# Reading an antibody interface on a YbjN domain-containing protein

The surface covered by this antibody Fv lay mostly across the β-strands of a YbjN domain-containing protein from Myxococcota, taking in the adjoining loops and a little of a helix. It combined an acidic patch with a more hydrophobic stretch beside a proline-rich loop.

Target: MPRTAEDVETYLLQLDRRFENDAGTYLVSGGPDAPPIAIRIDPPIVAVRVSIGPVPGDDAHQTKLFRRLLEYNATDLMHASYGIEAGTVVLSAALELENLDMNELEAILSDIDLALARHVPVLHDLALS

Starting Fv: VH: EVQLVESGGGLVQPGGSLRLSCAASGFISSNVRLNWVRQAPGKGLEWVSWILEGYGLIYYADSVKGRFTISRDNAKNSLSLQMNSLRDEDTAVYYCARSTWLYPPTKMDVWGQGTTVTVSS VL: DIQMTQSPSSVSASVGDRVTITCRASQGIYDSLAWYQQKPGKAPKFLIYAADILESGVPSRFSGSGSGTDFTLTISSLQPEDFATYYCLQQLKPPRTFGGGTKVEIK

This is the structural model for those sequences.
């Protein structure tokens, strides 16, 4: 039996994660000064996404930023990855909803929490320097 | 220090339209929720609409859905509320407010001083 | 929609009094409740989030408590600057709804 949005909500409560349900999207705290973690249940998947910020307009900043994003994907992230969506740097992951358990959700959230704490200040500086 | 300033209020007849603007001083990330909250004369606060642009999320209260449109212009560092098909019950002071995501639930920590909309025959 | 029922609608009190304001949600909202203060002619000011966490710079005489459906704002010793209208706000899910407000007036 596939899991539902109610099961995901229950997992968030068991993980002691505060959230808001905004039009079918769960916005979960990413920590101090970090953007929220958006979780959308879109069967058959659970999409997890964080908006990091706009891609800089100039090639020099883009080159430094994109290289660092690729390095982080290869070295620091285990479950999530950085990407670009419509001119925005995002951190994302996807989970299969069927048989999803709390440990799988916890692993993704932990990966993202760590990434936001360690990467965002560096990425912000690279985008603005 | 971020400051928000609303403008565009005025007197309008029922069925008319107005466009409210909220100009921000200082940078406001696309990851910050921007809100419209209104207060009818002698009444409490009513949340009207919000936008969290970095996530593609927009919300409207049922009382304004289909009549009001929220939008954000990042180049001008501004928020707008296009209000169409105005009714007597839309008479209020309209506040623009910023929510930051420090801890759930998000707080509205910066407010404008409000702009007054009066819908009257 | 989640309705927020706030009581009392007004209270007359003297400086130094303890003032208690309650807010009840029509369904469980965990601790997703904030408190705001509004003085006449001014925009609301944020006081408390997550039911009991004070905003920086808010005097310690303010405190919040509660979870689920029943919430309380307490002013332990009322000061002249505390005469205002207080609103609760649920932020768990849309529509985000304010309570009706409690006007705290000087006796």
């Amino acid at each position: 039996m596939p899991r539902t949005a109610e099961d995901v909500e229950t997992y968030l409560l068991q993980l002691d994660r505060r959230f808001e349900n905004d039009a079918g999207t769960y916005l979960v705290s990413g920590g101090p000064d970090a953007p929220p973690i958006a979780i959308r249940i879109d069967p058959p998947i659970v999409a997890v996404r964080v908006s990091i910020g706009p891609v800089p307009g100039d090639d020099a900043h883009q080159t430094k930023l994109f290289r660092r994003l690729l390095e982080y994907n290869a070295t620091d992230l285990m479950h999530a990855s950085y990407g670009i969506e419509a001119g925005t740097v995002v951190l994302s992951a996807a989970l299969e909803l069927e048989n999803l358990d709390m440990n799988e959700l916890e692993a993704i959230l932990s990966d993202i929490d760590l990434a936001l704490a360690r990467h965002v200040p560096v990425l912000h500086d690279l985008a603005l320097s | 220090e971020v400051q928000l300033v609303e403008s565009g209020g005025g007197l309008v007849q029922p069925g008319g339209s107005l466009r409210l603007s909220c100009a921000a001083s200082g940078f406001i990330s696309s990851n910050v929720r921007l809100n419209w909250v209104r207060q009818a004369p002698g009444k409490g606060l009513e949340w009207v609409s919000w936008i969290l642009e970095g996530y593609g999320l927009i919300y409207y209260a049922d009382s304004v859905k289909g009549r009001f449109t929220i939008s954000r212009d990042n180049a001008k560092n501004s928020l707008s509320l296009q209000m169409n098909s105005l009714r007597d019950e839309d008479t209020a002071v309209y506040y623009c407010a910023r929510s930051t995501w420090l801890y759930p639930p998000t707080k509205m920590d910066v407010w404008g001083q409000g702009t007054t909309v009066t819908v009257s025959s | 929609d989640i309705q927020m029922t706030q009581s009392p609608s007004s209270v007359s009190a003297s400086v130094g009094d303890r003032v208690t304001i309650t807010c009840r949600a029509s369904q469980g909202i965990y601790d997703s409740l904030a408190w705001y203060q509004q003085k006449p002619g001014k925009a609301p000011k944020f006081l408390i989030y997550a039911a009991d966490i004070l905003e920086s710079g808010v005097p310690s005489r303010f405190s919040g408590s509660g979870s689920g459906t029943d919430f309380t704002l307490t002013i332990s010793s009322l000061q002249p600057e505390d005469f205002a209208t207080y609103y609760c706000l649920q932020q768990l899910k849309p529509p985000r709804t304010f309570g009706g407000g409690t006007k705290v007036e000087i006796k």

Numbering is sequential along each chain. Binder residues are marked VH or VL, and unmarked residues belong to the target. All structures and binding effects were computed, not measured. Each step was made on the running best, initially the starting Fv, and compared with it.

## Step 1: VH W101→S

In CDR-H3, VH W101 rested against the target's E20, L27 and P36. Replacing it with serine left the predicted grip about as it was, and the running best stood.

The serine only grazed A34, P35 and P36, but the loop's other contacts shifted. VH P104 left R18 and S29, while VH Y103 met S29, and VH P105 and VH T106 settled against E20. These gains may have offset the missing indole.

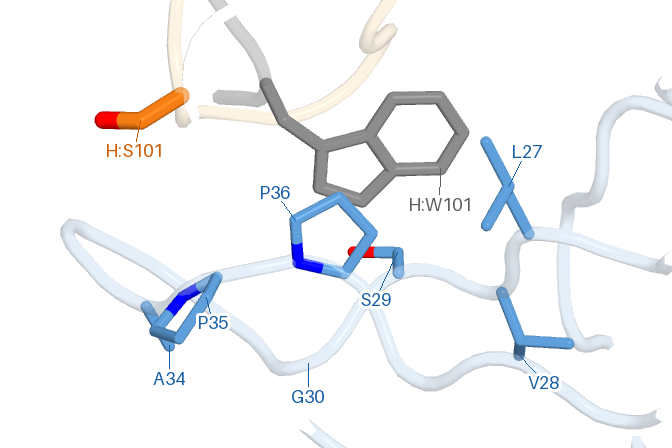
VH W101→S near L27, A34, P35 and P36, with the old side chain gray, the new one orange and target residues blue. In every panel, a dashed line is a polar contact in that particular model; the text counts only contacts that most of the models share.

## Step 2: VH Y55→H

VH Y55 in CDR-H2 lay against P36, A38, V50 and S51 and hydrogen-bonded to the backbone of P36 and S51. Histidine here was predicted to disfavor binding and was not kept.

The variant could not be placed reliably. Histidine is shorter and more polar than tyrosine, so it probably could not both cover the patch and reach those backbone groups.

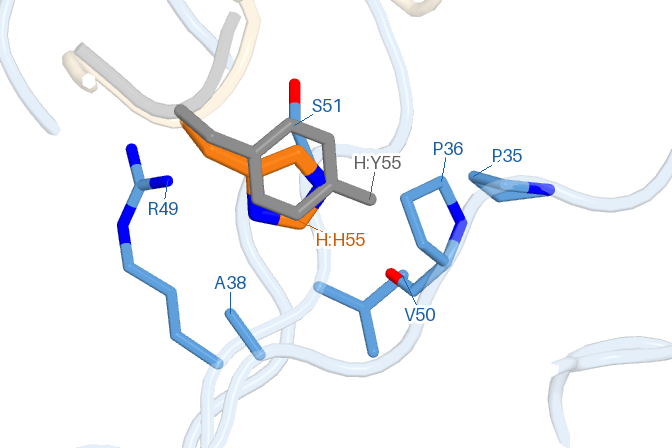
VH Y55→H beside P36, A38, V50 and S51.

## Step 3: VH Y55→I

The same tyrosine, spanning P36 and S51, was replaced with isoleucine. In predicted binding, the advantage went to the running best by a wide margin.

Again there was no dependable structure. Isoleucine offers neither a flat ring nor a hydroxyl, which suggested that hydrophobicity alone was not enough.

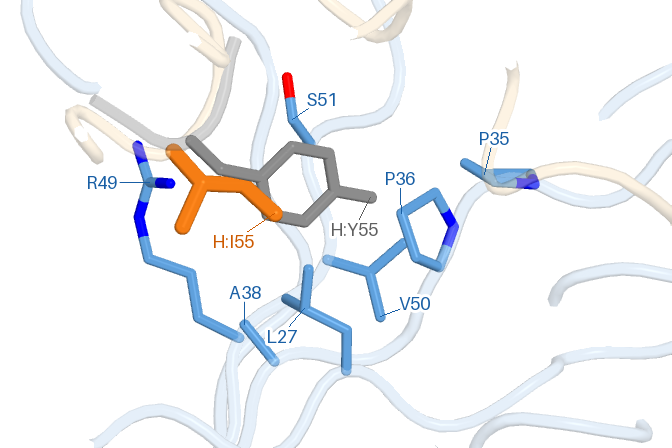
VH Y55→I among L27, P36, A38 and S51.

## Step 4: VL Y30→M

VL Y30 in CDR-L1 reached the helix, hydrogen-bonding to E9 and leaning on L13. The predicted effect of methionine was weaker binding, so the tyrosine stayed.

The new contacts were uncertain. Methionine might suit L13, but it cannot donate a hydrogen bond to the E9 carboxylate, a plausible source of the loss.

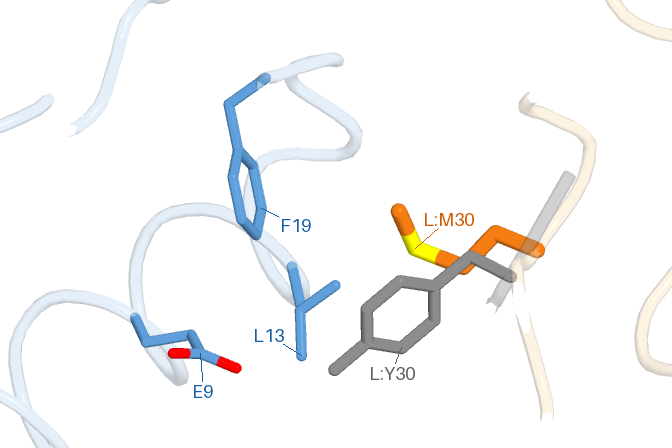
VL Y30→M near E9, L13 and F19.

## Step 5: VH N31→T + VH W50→K

VH N31 in CDR-H1 touched P35 and S51, hydrogen-bonding to the latter's side chain and backbone, while VH W50 in CDR-H2 lay against D22. With threonine and lysine in their places, predicted affinity fell sharply, and the pair was dropped.

No trustworthy pose emerged. Threonine may have lacked the amide's reach, or lysine the indole's broad face, but the effects could not be separated.

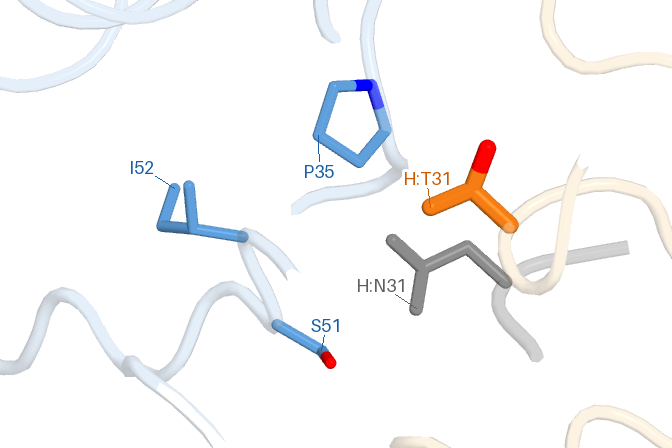
VH N31→T beside P35, S51 and I52.

## Step 6: VH P105→G

VH P105 in CDR-H3 only brushed E20. Versus the running best, the glycine variant was predicted to bind better, and it was carried forward.

Glycine itself scarcely met S29. VL D31, already salt-bridged to R18, now also packed against it, while VH P104 lost contact with S29 and VH T106 lost its backbone hydrogen bond to E20. This trade did not clearly explain the gain; perhaps removing proline relaxed the loop.

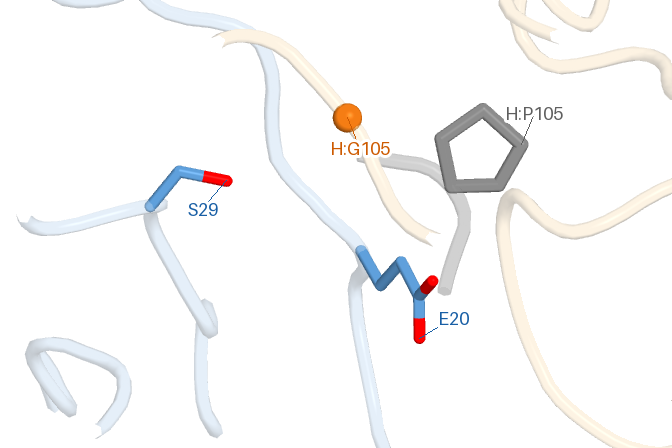
VH P105→G near E20 and S29.

## Step 7: VH N31→L + VH R33→M

In CDR-H1, VH N31 hydrogen-bonded to S51, and VH R33 formed salt bridges with E20 and D22. Changing them to leucine and methionine greatly loosened the modelled grip, and neither was kept.

The complex was too uncertain to read. Neither new side chain could supply those polar interactions, and removing a positive charge from the acidic patch was probably costly.

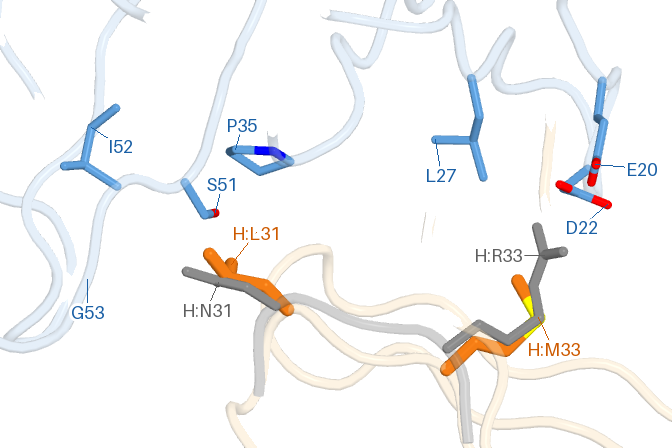
VH N31→L + VH R33→M with E20, D22, P35 and S51.

## Step 8: VH N31→H

Here VH N31, the partner of P35 and S51, was replaced alone. Histidine strongly disfavored binding in the prediction, leaving the running best unchanged.

Without a reliable pose, the reason remained a guess. Histidine can form hydrogen bonds, but its rigid ring may not have fitted where the amide met S51.

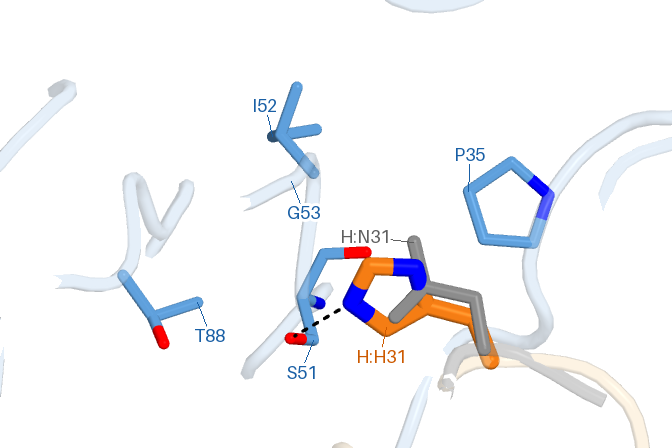
VH N31→H near P35, S51, I52 and G53.

## Step 9: VH G54→H + VH T106→R

The backbone of VH G54 in CDR-H2 hydrogen-bonded to R49, while VH T106 in CDR-H3 touched and hydrogen-bonded to E20. Against the variant carrying histidine and arginine, the running best held a large computed advantage and stayed.

No convincing arrangement was found. Both replacements added bulk close to the target, so either could have crowded the interface, however attractive an arginine near E20 might seem.

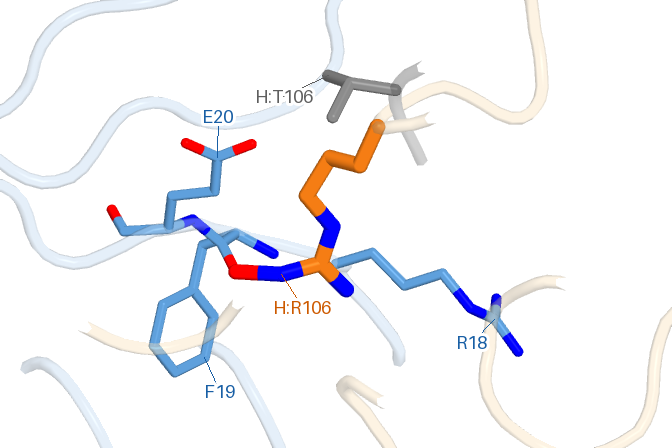
VH T106→R beside R18, F19 and E20.

## Step 10: VH L102→D

VH L102 in CDR-H3 made only glancing contact with S29. The expected effect of aspartate was stronger binding, and this variant became the running best.

Aspartate merely skimmed S29 and P32, so direct contacts did not account for the result. A polar side chain may have suited this peripheral position better than an underused leucine.

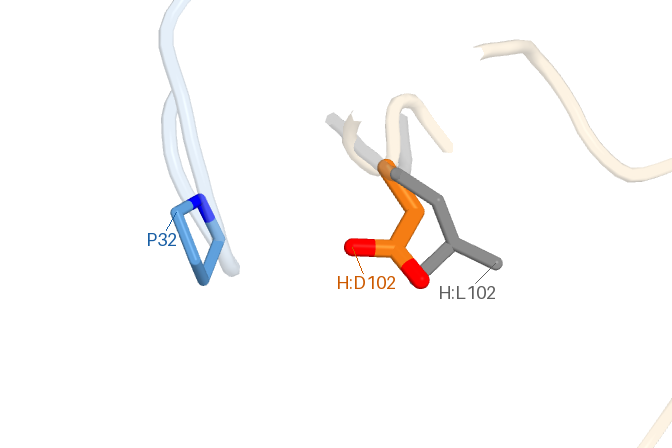
VH L102→D near P32.

## Step 11: VH N31→L

VH N31, still against P35 and hydrogen-bonded to S51, was changed to leucine, this time with VH R33 intact. Predicted affinity fell, and asparagine was retained.

Leucine preserved the packing with P35 and S51 but lost the hydrogen bonds, the likeliest cause of the decline. VL A50 also lost contact with R18. The milder penalty than in step 7 hinted that VH R33 mattered too, although the background had changed.

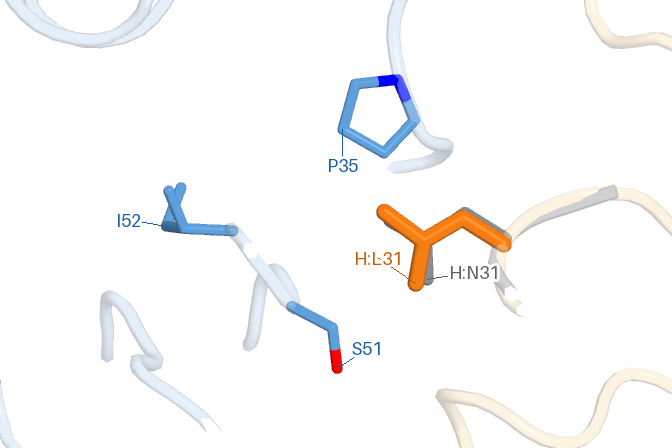
VH N31→L beside P35, S51 and I52.

## Step 12: VH G54→P

In the running best, VH G54 now just grazed S51. The proline variant was predicted to bind about equally well and was not adopted.

Its backbone hydrogen-bonded to R49, as glycine's had in earlier models. The position apparently did not depend on glycine's flexibility, and a main-chain contact was available to either residue.

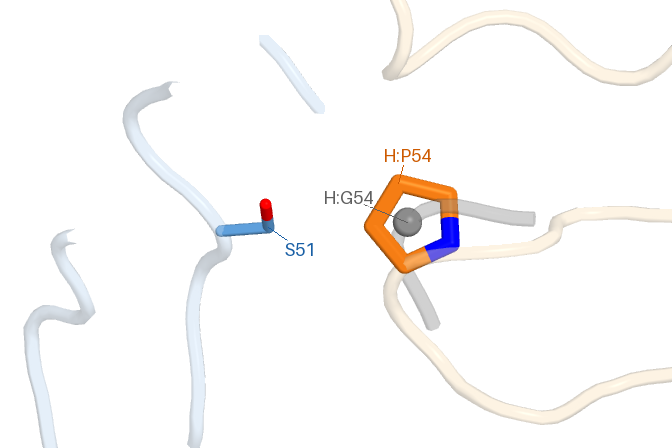
VH G54→P next to S51.

## Step 13: VL P94→T + VL R96→K

In CDR-L3, VL P94 rested on D22, and VL R96 formed salt bridges with E20 and D22. Replacing them with threonine and lysine tightened the predicted grip greatly, and both were carried forward.

VL K96 preserved the salt bridges. VL T94 kept the packing and hydrogen-bonded to D22 through both backbone and side chain, which proline cannot do. VH Y59 also came against D22 and A23 and bonded to the D22 backbone. This richer network probably explained the gain, though neither replacement was tested alone.

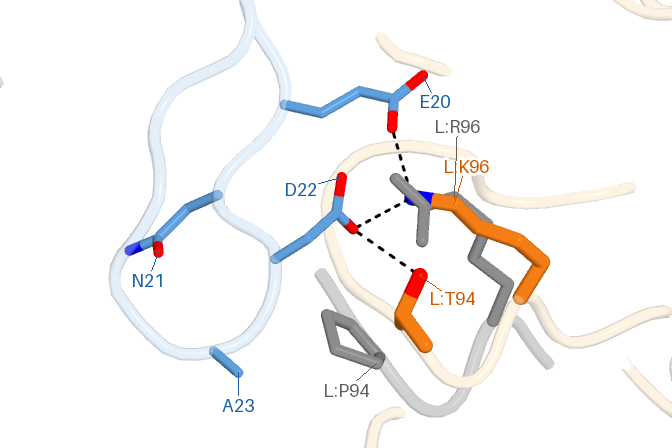
VL P94→T + VL R96→K with E20, N21, D22 and A23.

## Step 14: VH Y55→N + VL Q91→Y

VH Y55 still covered P36, A38, V50 and S51, whereas VL Q91 in CDR-L3 hardly reached E20. Asparagine and tyrosine together were predicted to disfavor binding and were set aside.

VH N55 only brushed P36, A38 and R49, and VL Y91 remained marginal at E20. VH N31 gained contact with P36 but lost its bond to the S51 side chain, VH Y103 bonded to D16, and VL A50 left R18. Losing VH Y55 was the likelier cause, given steps 2 and 3, though the pairing left this open.

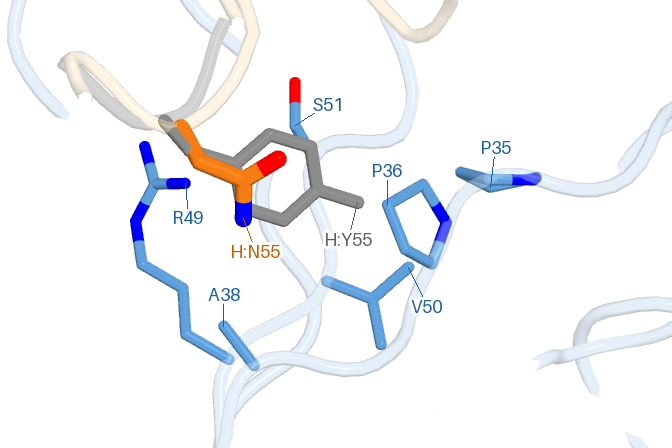
VH Y55→N near P36, A38, R49 and S51.

## The final design and what the target wants

The best design came from step 13 and carried VH L102→D + VH P105→G + VL P94→T + VL R96→K. It had a confidently modelled interface and was predicted to bind far better than the start.

Final Fv: VH: EVQLVESGGGLVQPGGSLRLSCAASGFISSNVRLNWVRQAPGKGLEWVSWILEGYGLIYYADSVKGRFTISRDNAKNSLSLQMNSLRDEDTAVYYCARSTWDYPGTKMDVWGQGTTVTVSS VL: DIQMTQSPSSVSASVGDRVTITCRASQGIYDSLAWYQQKPGKAPKFLIYAADILESGVPSRFSGSGSGTDFTLTISSLQPEDFATYYCLQQLKTPKTFGGGTKVEIK

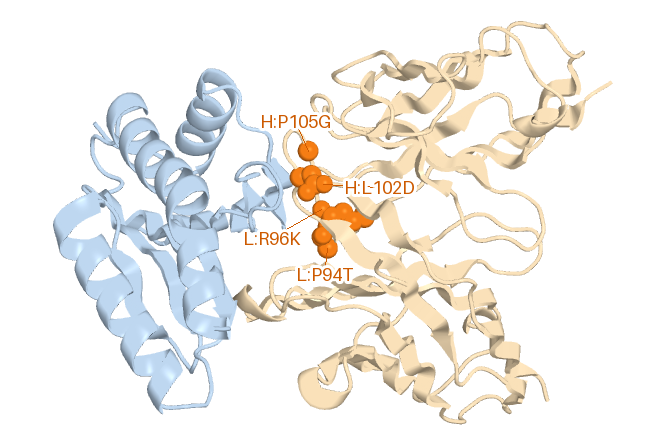
The final complex, with the target pale blue, the binder pale orange and side chains that differ from the start as orange spheres.

At the acidic patch of E20 and D22, the predictions favored positive side chains at VH 33 and VL 96, supported by hydrogen-bond donors such as VL T94, VH Y59 and VH T106. Around P35, P36 and S51, they favored residues that both packed and hydrogen-bonded: asparagine at VH 31 and tyrosine at VH 55. Tyrosine at VL 30 played the same double role at the helix.

CDR-H3 allowed more freedom, with aspartate preferred at VH 102, glycine preferred at VH 105 and serine tolerated at VH 101, although VH D102 ended close to the like-charged D33. The predictions argued against trading the hydrogen-bonding anchors for purely hydrophobic side chains, against histidine at VH 31 or VH 55, and against adding bulk at VH 54 and VH 106 together.